# A nanobody against 5-hydroxyisourate hydrolase

The target was 5-hydroxyisourate hydrolase from Alphaproteobacteria, an enzyme of urate breakdown. Its site combined a stretch of strand with an acidic helical segment and the aromatic loop that followed it.

Target sequence: MSGRLTTHVLDTSIGFPAEGIRIALYSMENSDKNFIKELTTNSDGRTDQNLLNSEEFFFGHFELNFHVGEYLKSNINNFPNLQGLLYDVIPIKFTIFSDRNYHIPLLLSPFGYSTYLGS

Starting nanobody: QVQLQESGGGLVQPGGSLRLSCAASGRTNIIGTVGWFRQAPGKGREFVASIRGPKGRTDYTDSVKGRFTISRDNAKNTMYLQMNNLKPEDTATYYCARSDTVERLRNAEDYLHWGQGTQVTVSS

Co-folded model of the target and the binder:
């Protein structure tokens, strides 16, 4: 197959990429979570490797776990009135069902997040 | 930490069969390249077989093609080597090894995690 899976994390509270986010990828089968890989976002908020390259790419149900808690905690000085963290791990379940590139970014703030199929 | 444990070795007559198992503990990439190597006394570790990728592509050294079959069971996090029509020259310590990539890997130095080995002895 020629498709790939990629991501990008943008910190919408400051308008910059979020560096240091651990992102774990699982395939889902009959409610079982099967680990594939874990990558960490770089200074551009991207991963240095694809989550799935073309040789790894397959159809199925997947989950991305964005480990945002440590990132949000380490940047707490940007939110001096916060006493706790709303998010620790953000799970995104999705399906790969066609041989194309999948880009699934996370728009992240301390108070909300969004995800979508990008380009 | 990934840990690998081989089992299923033993003594068998020529023409016999054995099935080796390699159970993994820890977080392992279920589509990553995993393989078997063997080491006879006085020799280096020799590539035997590997399985990789989501389609389970296999690779075998020539001397075992048609006799050995590698497989995996992702639910049990276990890899297998079915060895049929065993010959005295198959006598060795067999090691399982695991990589975190999906590349075709025949060199032992490309594998990150190793088991402790299981002895296979084929004698008449």
């Amino acid at each position: 197959m020629s498709g790939r899976l990629t991501t990008h994390v943008l910190d919408t509270s400051i308008g910059f990429p979020a560096e240091g986010i651990r992102i774990a990828l699982y395939s889902m089968e009959n409610s079982d979570k099967n680990f594939i890989k874990e990558l960490t976002t770089n200074s551009d908020g991207r991963t240095d490797q694809n989550l799935l390259n073309s040789e790894e790419f397959f159809f199925g149900h997947f989950e991305l776990n964005f480990h945002v808690g440590e990132y949000l905690k380490s940047n707490i000085n940007n939110f001096p009135n916060l006493q706790g963290l709303l998010y620790d791990v953000i799970p995104i379940k999705f399906t790969i069902f066609s041989d194309r590139n999948y880009h699934i970014p996370l728009l992240l703030s301390p108070f909300g997040y969004s995800t979508y199929l990008g380009s | 930490q990934v840990q690998l444990q081989e089992s299923g070795g033993g003594l068998v007559q020529p023409g016999g069969s054995l099935r080796l198992s390699c159970a993994a503990s820890g977080r392992t990439n279920i589509i990553g390249t995993v393989g078997w190597f063997r080491q006879a006394p006085g020799k280096g570790r020799e590539f035997v077989a590997s399985i990789r990728g989501p389609k389970g592509r296999t690779d075998y050294t020539d001397s075992v093609k048609g006799r050995f079959t590698i497989s995996r069971d992702n639910a049990k996090n276990t890899m297998y080597l079915q060895m049929n029509n065993l010959k005295p020259e198959d006598t060795a310590t067999y090691y399982c090894a695991r990589s975190d990539t999906v590349e075709r890997l025949r060199n032992a130095e490309d594998y990150l995690h190793w088991g402790q080995g299981t002895q296979v002895t084929v004698s008449s």

Structures and outcomes alike were computed rather than measured, each effect coming from a comparison of predicted interfaces.

In the starting model, the binder's CDR1 loop lay along target residues Asn34 to Glu38, while CDR2 and CDR3 met the region around target Glu56. Each variant was made from the best design so far, called the parent sequence.

## 1. Valine in place of Arg27, arginine in place of Asn29

Benchmarked against the parent sequence, this double CDR1 variant ranked far lower for predicted binding. Binder Arg27 had formed a salt bridge with target Glu38, hydrogen-bonded to Tyr26 and rested against Phe35. Binder Asn29 had touched target Ile36 and hydrogen-bonded to its backbone. The variant had no reliable pose, and either change could have been responsible.

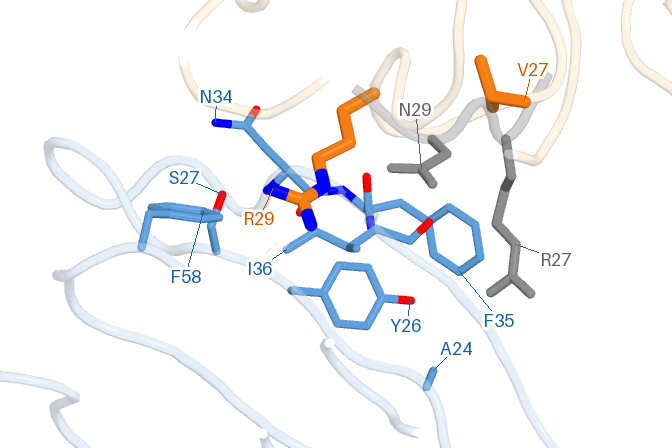
Valine in place of Arg27 and arginine in place of Asn29, laid onto the parent pose, with old side chains gray, new ones orange and target residues, including Tyr26, Phe35 and Ile36, blue. These views use one predicted model apiece and draw its polar contacts as dashes; the description keeps to bonds found in a majority of the models.

## 2. Arginine in place of Lys55

When arginine was introduced here in CDR2, the predicted verdict was improvement. Lys55 had made no steady contact, whereas arginine hydrogen-bonded to the backbone of target Phe57, probably helped by its longer reach and additional donors. Although binder Arg27 lost its hydrogen bond to target Tyr26, the change was carried forward.

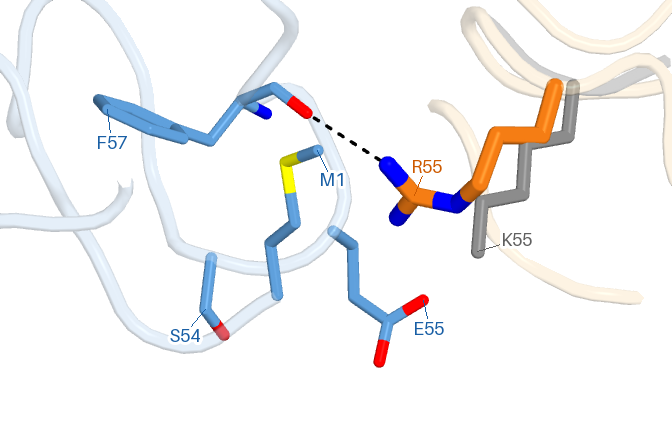
Arginine in place of Lys55, with target Met1, Ser54, Glu55 and Phe57.

## 3. Histidine in place of Val102

As for histidine at this CDR3 position, the variant was predicted to bind far more loosely. Valine had nestled against target Glu56, and the variant could not be placed with confidence. The larger imidazole ring may not have fitted beside the helix.

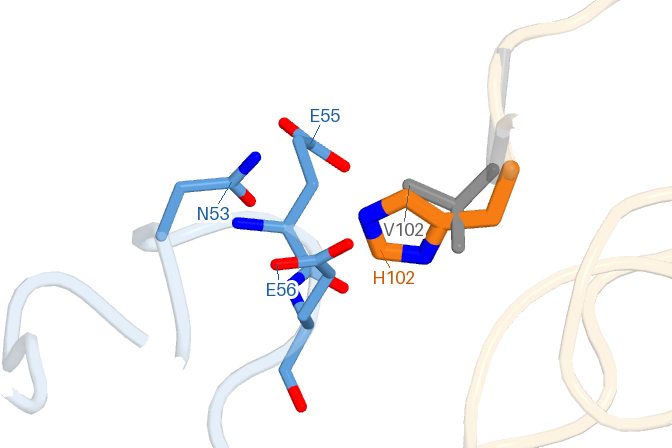
Histidine in place of Val102, laid onto the parent pose, with target Asn53, Glu55 and Glu56.

## 4. Serine in place of Asn29, threonine in place of Arg57

Assessed for binding, this variant was predicted to hold the target more strongly than the parent sequence. In CDR1, serine preserved both the packing against target Ile36 and the hydrogen bond to its backbone. In CDR2, threonine gave up arginine's salt bridge to target Glu55 and found no steady partner.

Elsewhere, binder Ile30 gained contact with target Ile36, binder Arg55 added a hydrogen bond to the backbone of target Glu55, and binder Ile31 lost contact with target Phe58. The loops may have settled more favorably, but neither change could be credited alone. Both were kept.

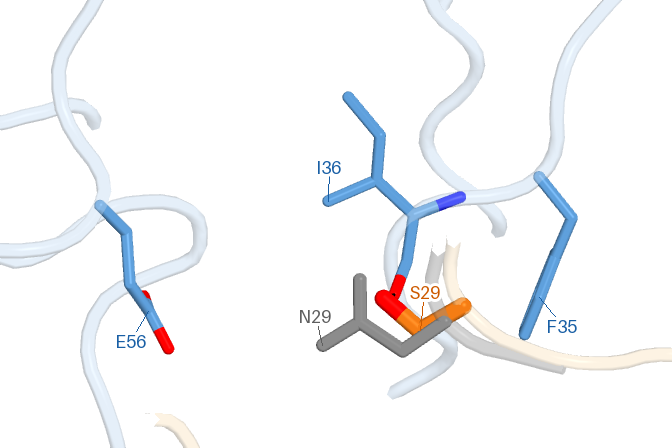
Serine in place of Asn29, with target Phe35, Ile36 and Glu56.

## 5. Proline in place of Arg27, aspartate in place of Pro54

Compared with the parent sequence, this variant ranked far lower for predicted binding. Binder Arg27 had engaged target Phe35 and Glu38, while Pro54 in CDR2 had lain against target Glu56 and Phe58. No dependable pose emerged. Proline could not supply the salt bridge, and aspartate may have been repelled by Glu56, but the effects were not separated.

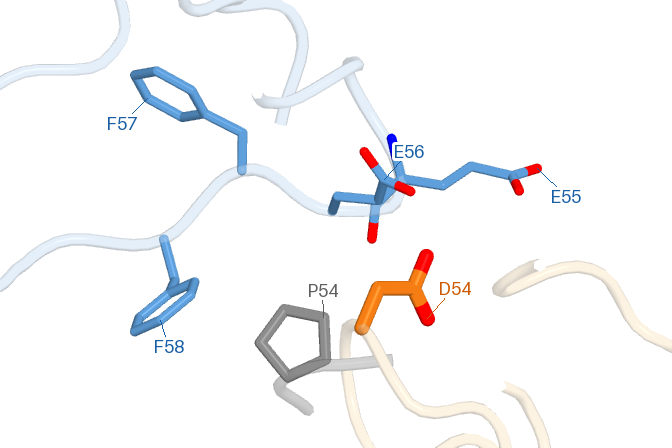
Aspartate in place of Pro54, laid onto the parent pose, with target Glu56 and Phe58.

## 6. Threonine in place of Pro54

With threonine introduced alone, the computed verdict was severe impairment. Proline's packing against target Glu56 and Phe58 gave way to an uncertain pose. Its ring probably offered both a compact nonpolar surface and a restraint on the shape of CDR2.

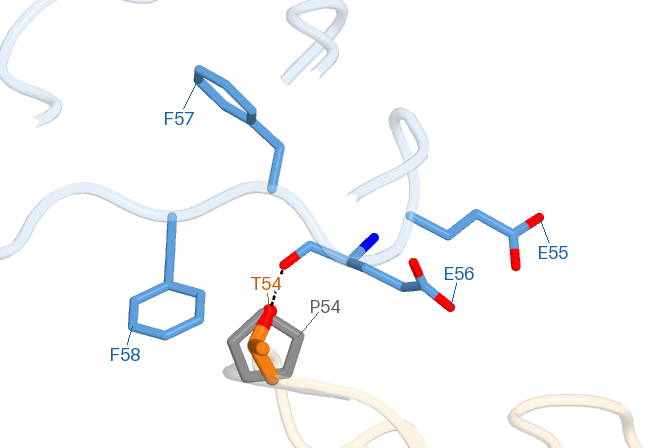
Threonine in place of Pro54, with target Glu56 and Phe58.

## 7. Alanine in place of Ile31

With alanine at this CDR1 position, the nanobody was expected to bind much more loosely. Isoleucine had touched both target Ile36 and Glu56, spanning the strand and helix. The variant lacked a convincing pose, suggesting that a methyl group was too small to fill that space.

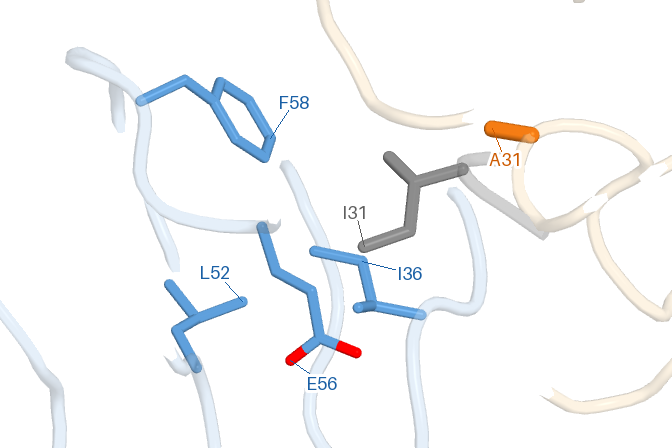
Alanine in place of Ile31, laid onto the parent pose, with target Ile36, Leu52, Glu56 and Phe58.

## 8. Tyrosine in place of Thr28, leucine in place of Pro54

In modelled binding, this variant was far weaker than the parent sequence. Thr28 in CDR1 had only grazed target Phe35, whereas binder Pro54 had sat against target Glu56 and Phe58. No reliable arrangement was found. Losing proline was a plausible cause, given variant 6, although the bulky tyrosine may have contributed.

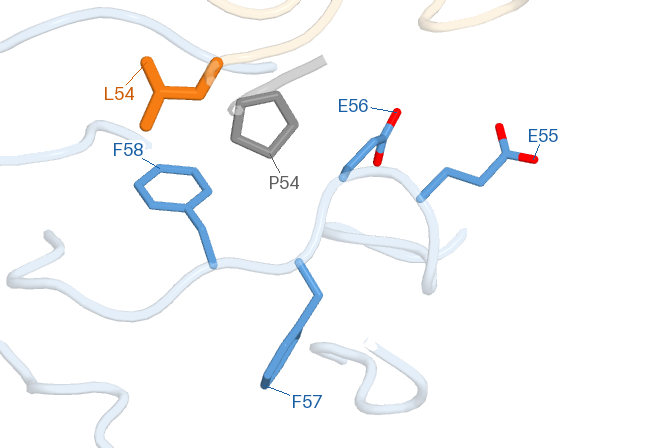
Leucine in place of Pro54, with target Glu56 and Phe58.

## 9. Isoleucine in place of Arg55

Set against the parent sequence, the isoleucine variant ranked far lower for predicted binding. Arginine had hydrogen-bonded to the backbone of target Glu55 and Phe57. A hydrocarbon side chain could offer no such bonds, which probably explained why the pose became uncertain.

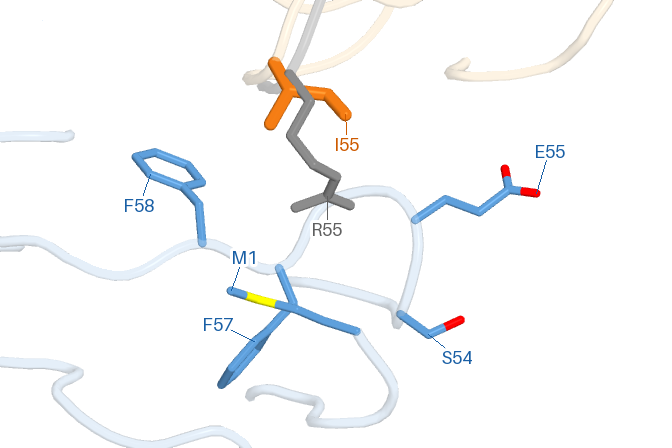
Isoleucine in place of Arg55, laid onto the parent pose, with target Glu55 and Phe57.

## 10. Leucine in place of Arg27, threonine in place of Ser29

When these changes entered CDR1, the predicted verdict was a large impairment. Binder Arg27 had contacted target Phe35 and Glu38, and binder Ser29 had bonded to the backbone of target Ile36. The variant could not be confidently positioned. Leucine lacked the charge to pair with Glu38, and threonine's extra methyl may have crowded the strand; either could have mattered.

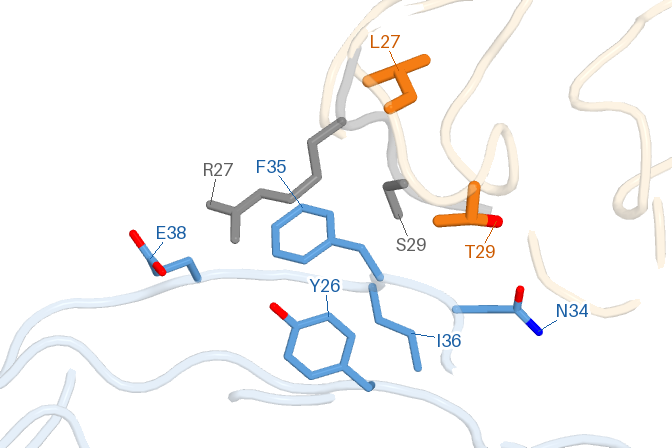
Leucine in place of Arg27 and threonine in place of Ser29, laid onto the parent pose, with target Phe35, Ile36 and Glu38.

## 11. Threonine in place of Val102

As for threonine in CDR3, the variant was predicted to bind more tightly. It retained valine's packing against target Glu56 and added a hydrogen bond to that residue. Unlike histidine, it supplied a donor within nearly the same shape as valine, which apparently suited the space. The change was carried forward.

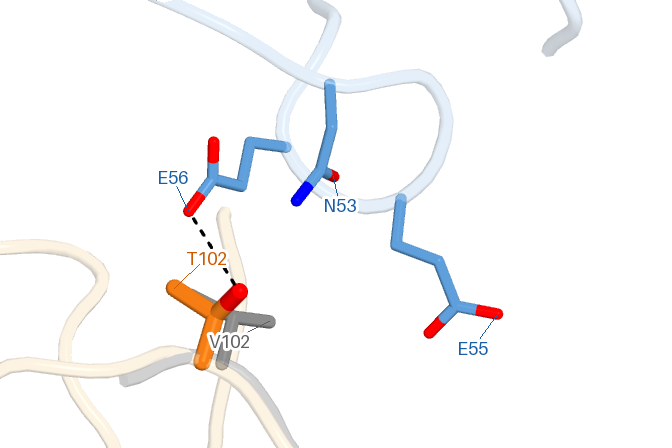
Threonine in place of Val102, with target Asn53, Glu55 and Glu56.

## 12. Lysine in place of Glu103

Assessed for binding, this charge reversal in CDR3 was computed to be weaker than the parent sequence. Neither side chain touched the target steadily, so the contacts did not explain the result. Glutamate was retained.

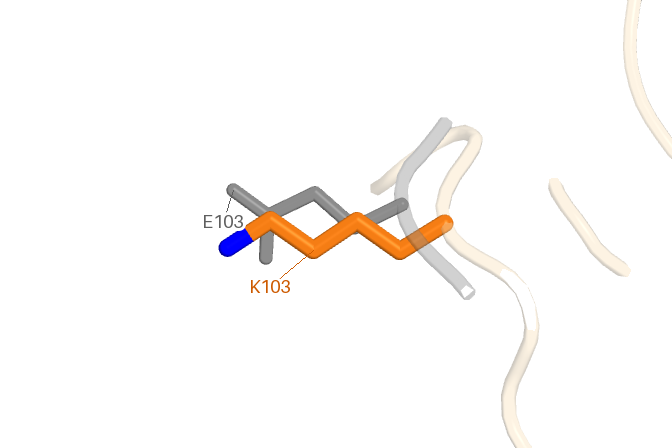
Lysine in place of Glu103, with no target residue close enough to be drawn.

## 13. Glycine in place of Arg27, glutamine in place of Arg55

Benchmarked against the parent sequence, this variant ranked far lower for predicted binding. Binder Arg27 had held target Phe35 and Glu38, and binder Arg55 the backbone of target Glu55 and Phe57. No trustworthy pose remained. Removing both positive charges probably loosened the hold on this acidic site, though each change's share was unknown.

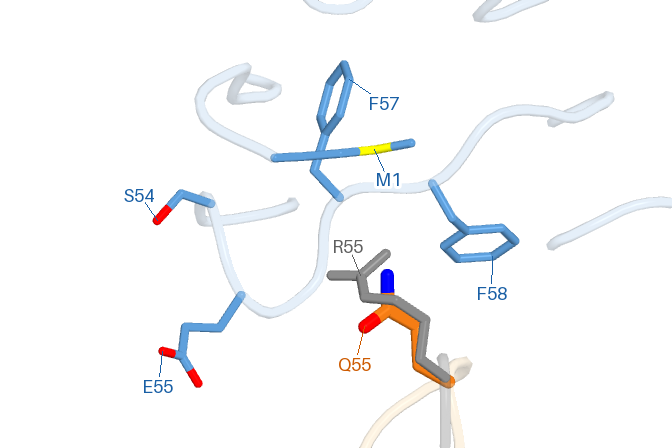
Glutamine in place of Arg55, laid onto the parent pose, with target Glu55 and Phe57.

## 14. Isoleucine in place of Thr28, asparagine in place of Ser29

With this pair introduced, the modelled verdict was severe impairment. Binder Thr28 had brushed target Phe35, and binder Ser29 had touched and hydrogen-bonded to target Ile36; the new pose was uncertain. Asparagine had made the same contacts in the starting design, which cast some suspicion on isoleucine, but the surrounding sequence had since changed.

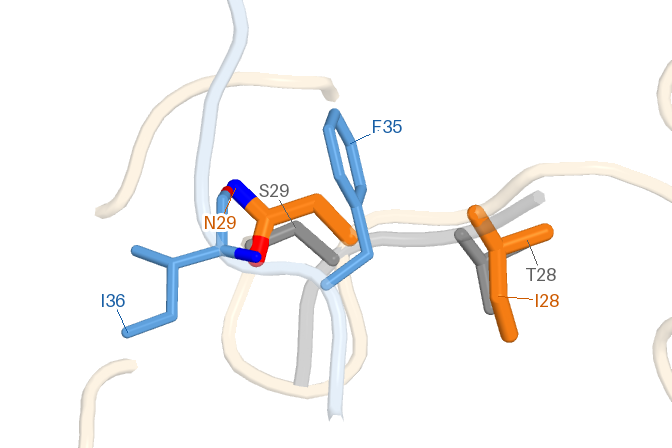
Isoleucine in place of Thr28 and asparagine in place of Ser29, laid onto the parent pose, with target Phe35 and Ile36.

## 15. Alanine in place of Gly32, asparagine in place of Gly56

With these changes in CDR1 and CDR2, the nanobody was predicted to bind more tightly. Neither position had a steady target partner before or after, so the contacts left the gain unexplained. Replacing flexible glycines may have steadied one or both loops. Both changes were kept.

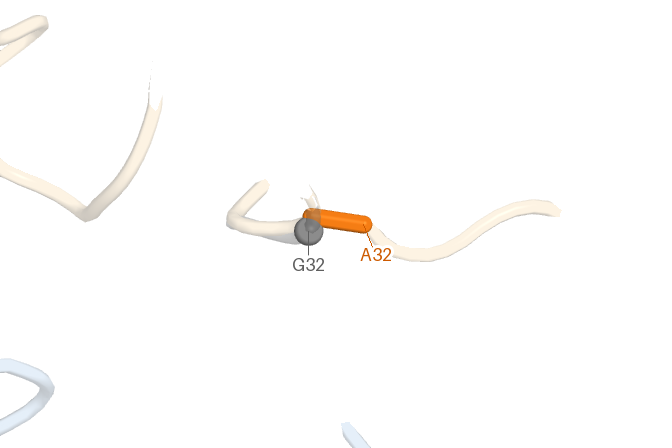
Alanine in place of Gly32, with no target residue close enough to be drawn.

## The final design and the target's preferences

Variant 15 was the best overall and ranked far above the starting design for predicted binding. It carried Ser29, Ala32, Arg55, Asn56, Thr57 and Thr102, and its interface was modelled with confidence.

Final nanobody: QVQLQESGGGLVQPGGSLRLSCAASGRTSIIATVGWFRQAPGKGREFVASIRGPRNTTDYTDSVKGRFTISRDNAKNTMYLQMNNLKPEDTATYYCARSDTTERLRNAEDYLHWGQGTQVTVSS

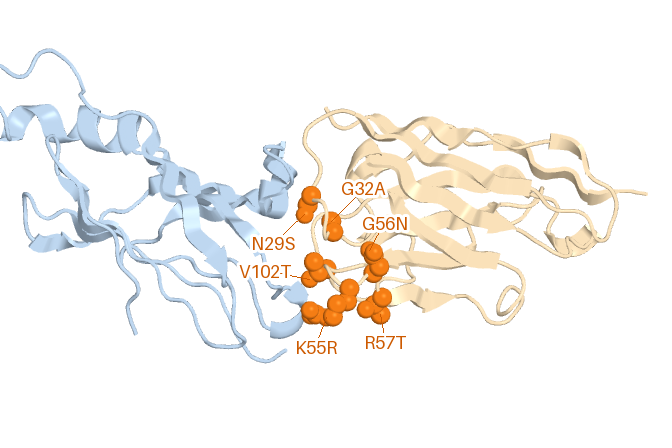
The final complex, with the target pale blue, the binder pale orange and side chains that differ from the start as orange spheres.

Along the target's strand, the predictions favored arginine at binder position 27, pairing with Glu38 and lying against Phe35, and a small polar residue at 29, bonding to the Ile36 backbone. Binder Ile30, which was never varied, packed against target Asn34 and Ile36 and bonded backbone to backbone with Phe35. A sizeable hydrophobic side chain at binder position 31 bridged to the helix.

Around the target's helix and loop, they favored proline at binder position 54 against Glu56 and Phe58, arginine at 55 for the backbone of Glu55 and Phe57, and a compact hydroxyl-bearing residue at 102 for Glu56.

Within the binder, they argued against shrinking Ile31, replacing Pro54, making position 55 nonpolar, or placing a bulky ring at 102 or lysine at 103. Every variant lacking Arg27 also ranked far lower, although always with a second change, so the predictions favored leaving that arginine in place.